# Reviewing a nanobody against an Asticcacaulis N-acetyltransferase

The surface this binder covers is a run of neighbouring strands and the loops beside them. It mixes two characters: acidic side chains that offer negative charge, and a greasy, partly aromatic stretch that offers shape and hydrophobic contact. The target is an N-acetyltransferase from Asticcacaulis, and the sequence shown may be one domain of it. The binder is a nanobody.

Both the structures and the verdicts on binding here are computed from predicted complexes; nothing has been measured.

Target sequence: MATAVIDNTAESRFELSVEGETAYADYHVIGDTLYIDYVYAPDALRGTGAAGKLMQGLVDTVSDRPQKIVPICGYAAAWLKRHRL

Starting binder sequence: QVQLQESGGGLVQPGGSLRLSCAASGSTSSIRNIGWYRQVPGKERELVATIMKDGDTFFADSARGRFTISRGNAKNTVYLQMNNLKPEDTAVYYCWSLSRTGGSRQTWGQGTQVTVSS

Here is the predicted structure of the unmutated complex.
């Protein structure tokens, strides 16, 4: 069962849980810049689109804030480029 | 815990080169990403370059083409090679790492001063 992408501010990461498995996008914030540092999906979620759903939820959440996104992680950078973000 | 110590800063003329080193110690197997930020007084820290555990690299626009980032043979040292330095590269350079040990996910070094001046 998939849940919505959440912003776990206590751990500084966005999370997406699917049937007990959780994908993460670690971040840190300096000023108005949110740096995406690492994107992880467990093996059980590979090929399911979970990392893409996680990235979309992250972008949707941050779009409501006065922040810009800088993708340090190669996966995040490629994803944002493909989605013209 | 992870500890980071920078070295290699100093005074260099415009057009010159400097190589910064960051030695990581402690729970280094937990490091996912490591790299360099810099700070000019009165401004926020800004990204320079990072290298992931798998070797993937990222560079800020200001660094691309002039700086390179690499790991040492032992993998616990990260180097920032800075070429064609300009006065606007003058800053305190901080090593930074992301790991998943203990309570803190980020670790910062104490910083090393780089000054590019005639």
């Amino acid at each position: 069962m998939a849940t919505a992408v959440i912003d776990n501010t206590a751990e500084s990461r966005f999370e997406l849980s699917v049937e007990g498995e959780t994908a993460y996008a670690d971040y840190h914030v300096i000023g108005d810049t949110l740096y995406i540092d690492y994107v992880y999906a467990p093996d059980a979620l590979r090929g399911t689109g979970a990392a893409g759903k996680l990235m979309q939820g992250l972008v949707d959440t941050v779009s409501d804030r006065p922040q810009k996104i800088v993708p340090i992680c190669g996966y995040a950078a490629a994803w944002l480029k493909r989605h013209r973000l | 815990q992870v500890q980071l110590q920078e070295s290699g800063g100093g005074l260099v003329q415009p057009g010159g080169s400097l190589r910064l080193s960051c030695a990581a110690s402690g729970s280094t197997s937990s490091i996912r990403n490591i790299g360099w930020y810099r700070q000019v007084p009165g401004k926020e820290r800004e990204l320079v370059a990072t290298i992931m555990k798998d070797g993937d690299t990222f560079f800020a626009d200001s660094a691309r083409g002039r700086f390179t980032i690499s790991r040492g043979n032992a993998k616990n040292t990260v180097y920032l090679q800075m070429n064609n330095l300009k006065p606007e590269d003058t800053a305190v350079y901080y090593c930074w790492s992301l790991s998943r040990t203990g309570g803190s996910r980020q670790t910062w070094g104490q910083g090393t001063q780089v000054t590019v001046s005639s």

Residues are numbered sequentially along each chain, not by an antibody scheme.

In the starting model, the binder's framework residues Y37, L47 and W108 and its CDR2 residue F58 cover the greasy side, meeting target residues such as I30, Y35, V70 and I72. Its CDR1 and CDR3 face the acidic side: N33 hydrogen-bonds to the backbone of target D37, and R100 forms a salt bridge with target D26, though it also sits near target R13, a like charge. This design is the first current lead, and each variant below changes one residue of whichever lead stands at the time.

## 1. G102S

The G102S variant looks like neither a better nor a worse binder than the current lead, in prediction, so the lead stays. G102, in CDR3, has no steady contact with the target, and S102 only comes near target E11. A small polar side chain at the margin probably adds too little to matter.

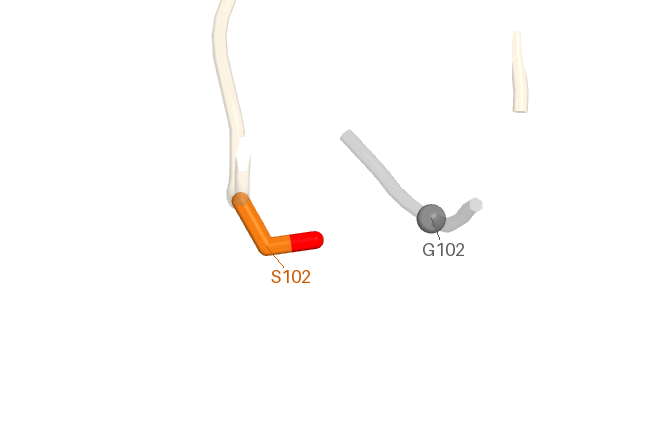
G102S with the old side chain gray and the new one orange; target residues would be blue, but none is close enough to be drawn. In every panel, a dashed line is a polar contact in that particular model; only those that persist from model to model count as bonds in the text.

## 2. S104I

S104I probably makes no difference to binding, and the lead is kept. S104, in CDR3, has no steady target contact; I104 rests against target S12 and D26. Elsewhere, binder R32 gains a salt bridge with D26, while M52 loses its contact with target Y38. An isoleucine beside an acid is a mixed match, which may be why the added contact brings no predicted gain.

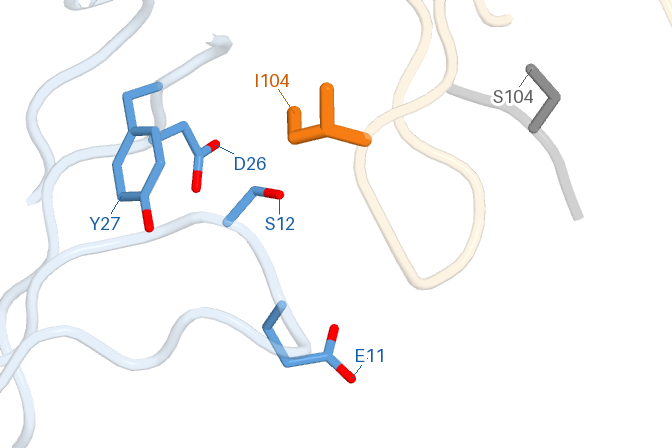
S104I beside target residues E11, S12, D26 and Y27.

## 3. R105Y

R105Y is expected to leave binding as is, and it is not carried forward. R105 is in CDR3 but has no steady contact with the target, and neither does Y105. With no contact made or lost, a neutral prediction is unsurprising.

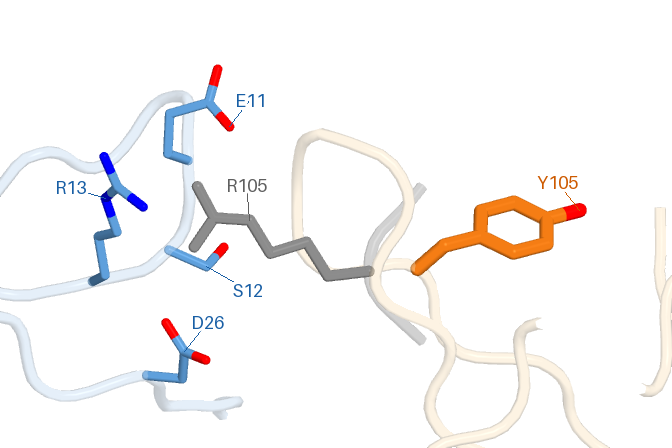
R105Y, with target residues E11, S12, R13 and D26 nearby.

## 4. D56E

The D56E variant looks, in the model, like neither a better nor a worse binder than the current lead, which stands. D56, in CDR2, lies at the edge of the interface near target G74. The longer E56 keeps the negative charge and hydrogen-bonds to the backbone of G74. One polar contact at the rim is apparently not enough to shift the prediction.

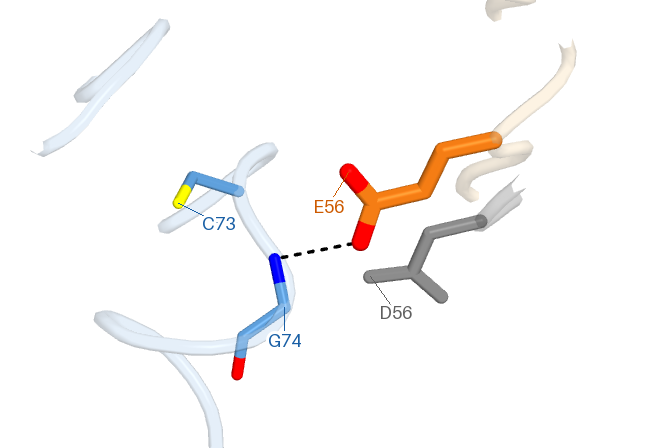
D56E at the edge of the interface, near target residues C73 and G74.

## 5. N33D

N33D probably impairs binding, and the lead is unchanged. N33, in CDR1, hydrogen-bonds to the backbone of target D37; D33 instead places a negative charge close to that acid. Binder E44 gains a hydrogen bond to the backbone of target D32, and M52 trades target Y38 for I72, but neither rescues the variant. Repulsion between like charges is the likely reason.

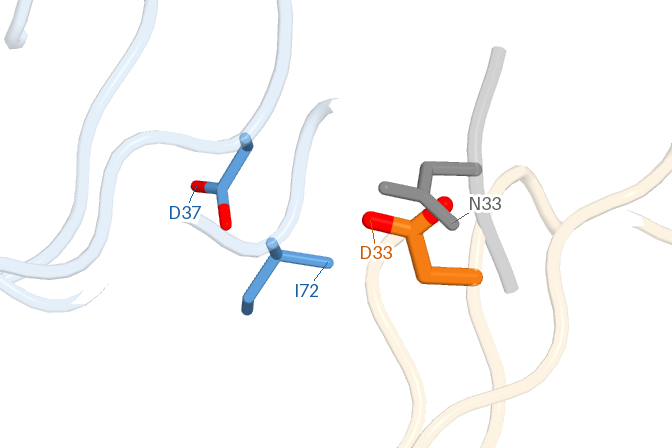
N33D facing target residues D37 and I72.

## 6. R105K

R105K is expected to leave binding as is, so the lead stays. K105 keeps the positive charge of R105 and, like it, has no steady target contact. Binder R32 gains a salt bridge with target D26, yet the prediction does not move, so that bridge does not seem to be decisive by itself.

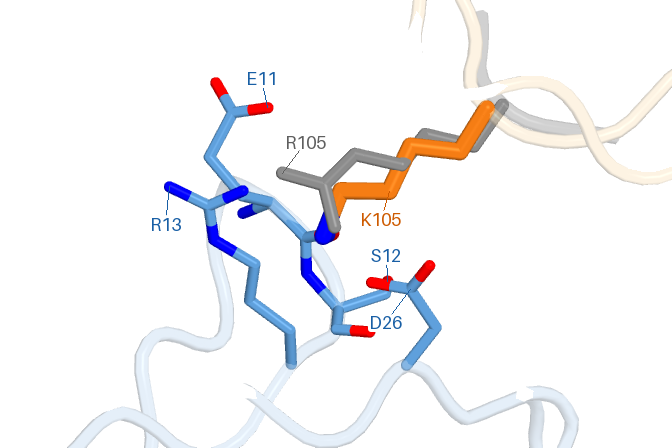
R105K, with target residues E11, S12, R13 and D26 drawn.

## 7. N33I

The N33I variant looks like a better binder than the current lead, in prediction, and becomes the new lead. The hydrogen bond from N33 to the backbone of target D37 is gone, and I33 lies against D37 instead. R32 gains its salt bridge with target D26, while M52 loses Y38. The greasy side chain may suit this spot, which borders hydrophobic I72, better than a polar one, although the contacts alone do not prove it.

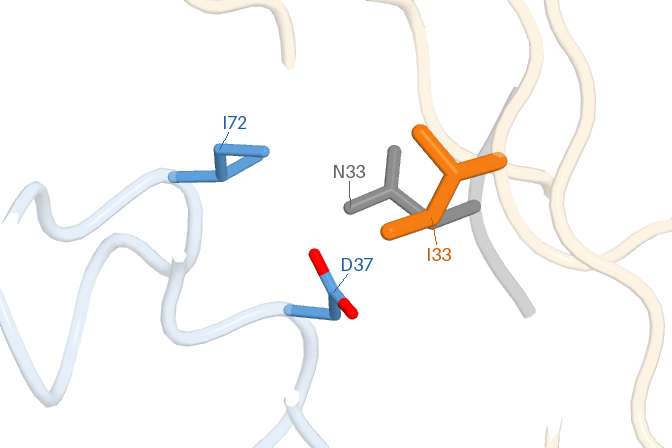
N33I beside target residues D37 and I72.

## 8. I33K

I33K probably impairs binding, and by a large margin; I33 is kept. I33 sits against target D37, where a lysine might be thought to suit the acid. Instead, the model cannot settle on a reliable placement for the complex, so K33 has no contacts that can be trusted. Opposite charge nearby is evidently not sufficient here, and the contacts cannot say why.

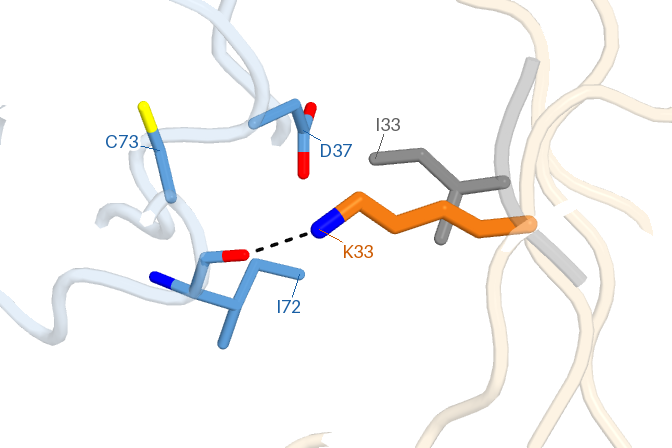
I33K, with target residues D37, I72 and C73 drawn.

## 9. R105T

R105T is expected to improve binding, and it is carried forward alongside I33. Neither R105 nor T105 has a steady contact with the target. The visible change is next door, where binder S104 gains a hydrogen bond to target S12. That may contribute, but the contacts do not fully explain the gain. Losing the arginine's charge is not a sufficient account either, since R105Y also removed it, on an earlier lead, without benefit.

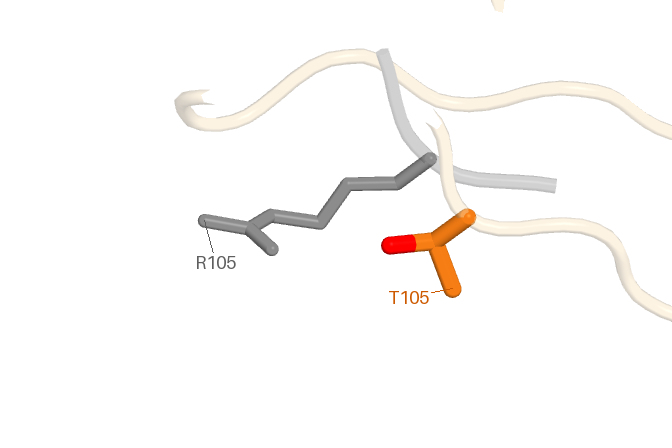
R105T, a position with no target residue close enough to be drawn.

## 10. S104E

The S104E variant looks like a worse binder than the current lead, by prediction, and is dropped. S104 hydrogen-bonds to target S12; E104 still touches S12 but loses that bond. E44 gains a hydrogen bond to the backbone of target D32, without rescuing the result. A new negative charge in a neighbourhood that includes target E11 and D26 is a plausible cause.

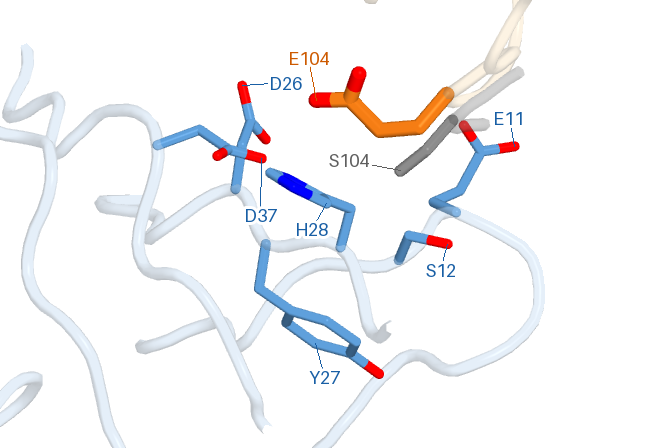
S104E among target residues E11, S12, D26, Y27, H28 and D37.

## 11. G103V

G103V probably impairs binding, so the lead keeps its glycine. G103, in CDR3, skirts target A10 and E11, while V103 only grazes A10. Around it, S104 loses its hydrogen bond to target S12, and R100 comes close to the like charge of target R13. The bulkier side chain may disturb its neighbours more than it helps.

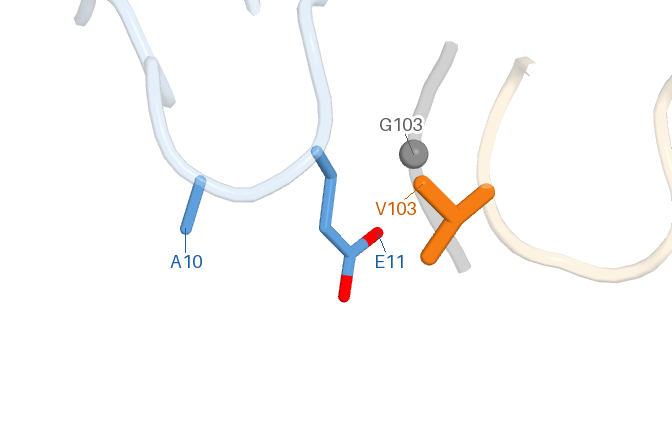
G103V near target residues A10 and E11.

## 12. I33N

I33N is expected to weaken binding, and I33 stays. The contact of I33 with target D37 shrinks to a marginal one with D37 and I72, and N33 does not recover the hydrogen bond it had in the starting model. Binder E44 and L47 gain contacts, but L98 loses target H28, S104 loses S12, and Q106 loses its hydrogen bond to the backbone of V29. This agrees with the earlier N33I result: a greasy side chain seems to serve better here than a polar one.

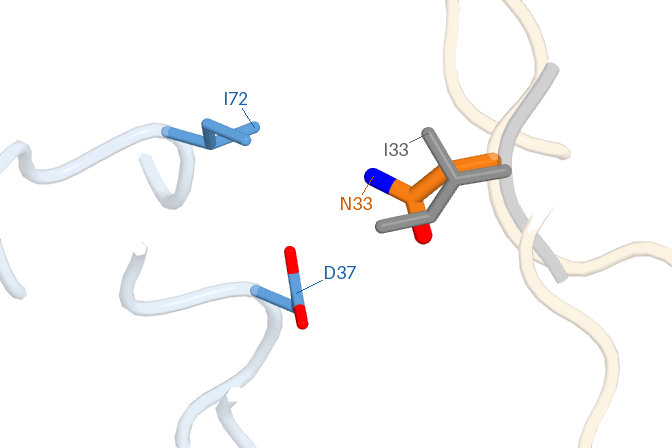
I33N beside target residues D37 and I72.

## 13. G103D

The G103D variant looks like a worse binder than the current lead, again in prediction, and is not kept. D103 brings a negative charge close to target E11, where G103 has only a marginal contact. L98, S104 and Q106 lose their contacts with H28, S12 and the backbone of V29, while F58 gains target P71. Like-charge repulsion probably contributes.

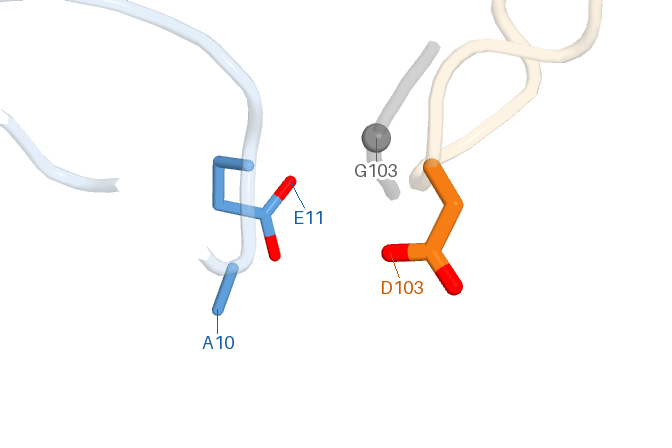
G103D near target residues A10 and E11.

## 14. F58T

F58T probably makes no difference to binding, and the lead keeps F58. This CDR2 phenylalanine lies against target I72; T58 hydrogen-bonds to the backbone of I72 instead. E44 also gains contacts with target G31 and the backbone of D32. A polar contact may be standing in for a hydrophobic one.

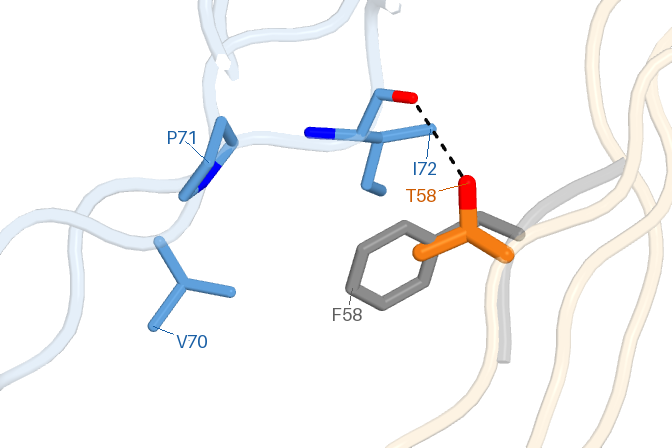
F58T, with target residues V70, P71 and I72.

## 15. S104I

S104I is expected to improve binding this time, and it becomes part of the lead. S104 gives up its hydrogen bond to target S12, and I104 lies against S12 and H28. On the starting design, the same change met S12 and D26 and brought no predicted gain. Contact with the ring of H28 rather than the acid may suit isoleucine better, though the background also differs at positions 33 and 105.

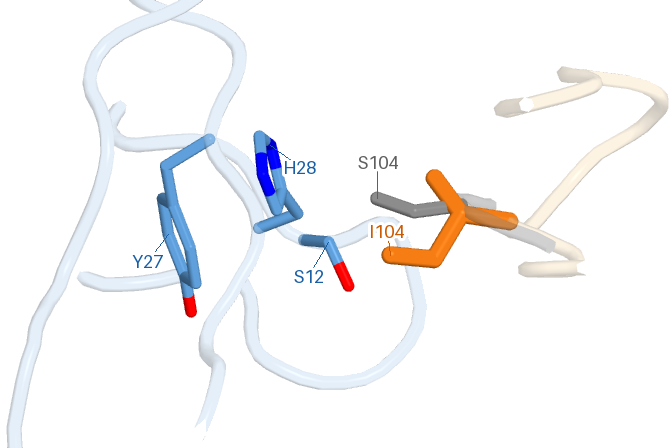
S104I beside target residues S12, Y27 and H28.

## 16. R100H

The R100H variant looks like a far worse binder than the current lead in the model, and R100 stays. In the lead, R100 forms a salt bridge with target D26 and hydrogen-bonds to the backbone of E11 and S12. The smaller H100, usually mostly uncharged, keeps only a marginal contact with D26. I104 also loses H28, and Q106 loses the backbone of V29. Losing the arginine's reach and firm positive charge is the likely cause.

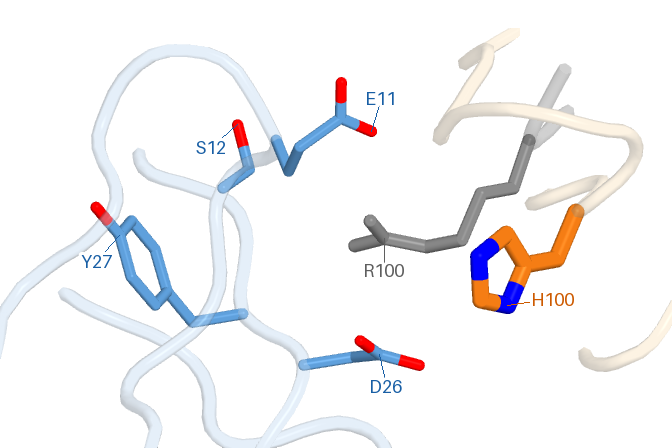
R100H, with target residues E11, S12, D26 and Y27.

## 17. F58Y

F58Y probably makes no difference to binding, so F58 remains. Y58 keeps the aromatic ring and the contact with target I72, and adds V70. The two side chains are similar enough that a neutral prediction is reasonable.

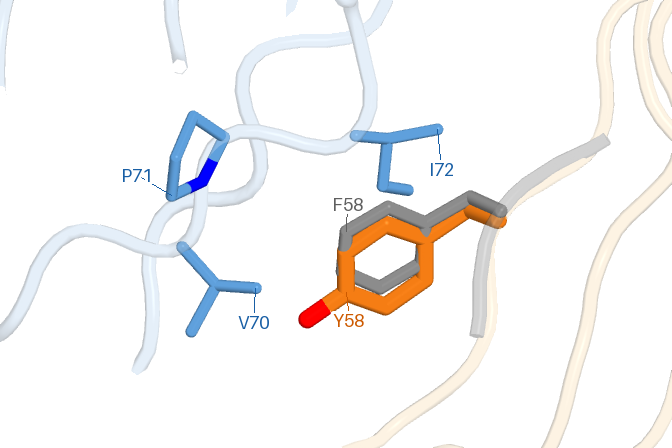
F58Y against target residues V70, P71 and I72.

## The final design

The best design carries N33I, R105T and S104I, and is predicted to bind far better than the start. Confidence in its modelled interface is moderate.

Final binder sequence: QVQLQESGGGLVQPGGSLRLSCAASGSTSSIRIIGWYRQVPGKERELVATIMKDGDTFFADSARGRFTISRGNAKNTVYLQMNNLKPEDTAVYYCWSLSRTGGITQTWGQGTQVTVSS

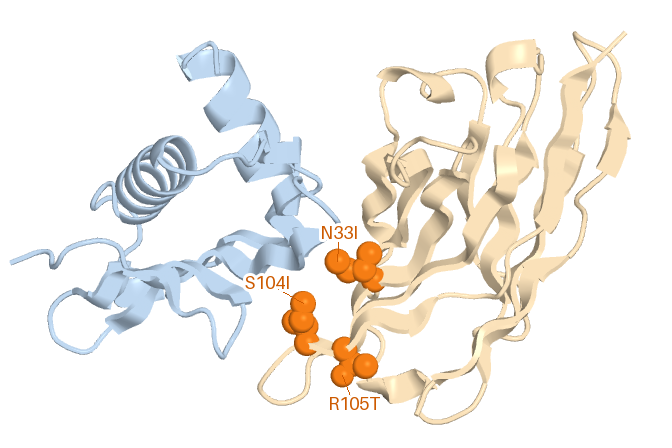
The whole final complex, with the target pale blue, the binder pale orange and the changed side chains as orange spheres.

## What this target wants from a binder

The predictions favor an arginine at binder position 100, reaching target D26 and the backbone of E11 and S12; histidine is a poor substitute. At 33, beside target D37, they favor isoleucine over asparagine, and count against both aspartate and lysine.

At 104, isoleucine is favored only in the later background, and glutamate is disfavored beside the target's acids. Position 103 is best left as glycine, since both valine and aspartate are predicted to weaken binding. At 105, threonine helps for reasons the contacts leave open, while tyrosine and lysine were neutral on the starting design.

Position 58 tolerates phenylalanine, tyrosine or threonine against I72, and G102S and D56E at the margins change little. In short, keep the positive charge that meets D26, put greasy side chains at 33 and 104, and avoid adding negative charge near E11, D26 or D37.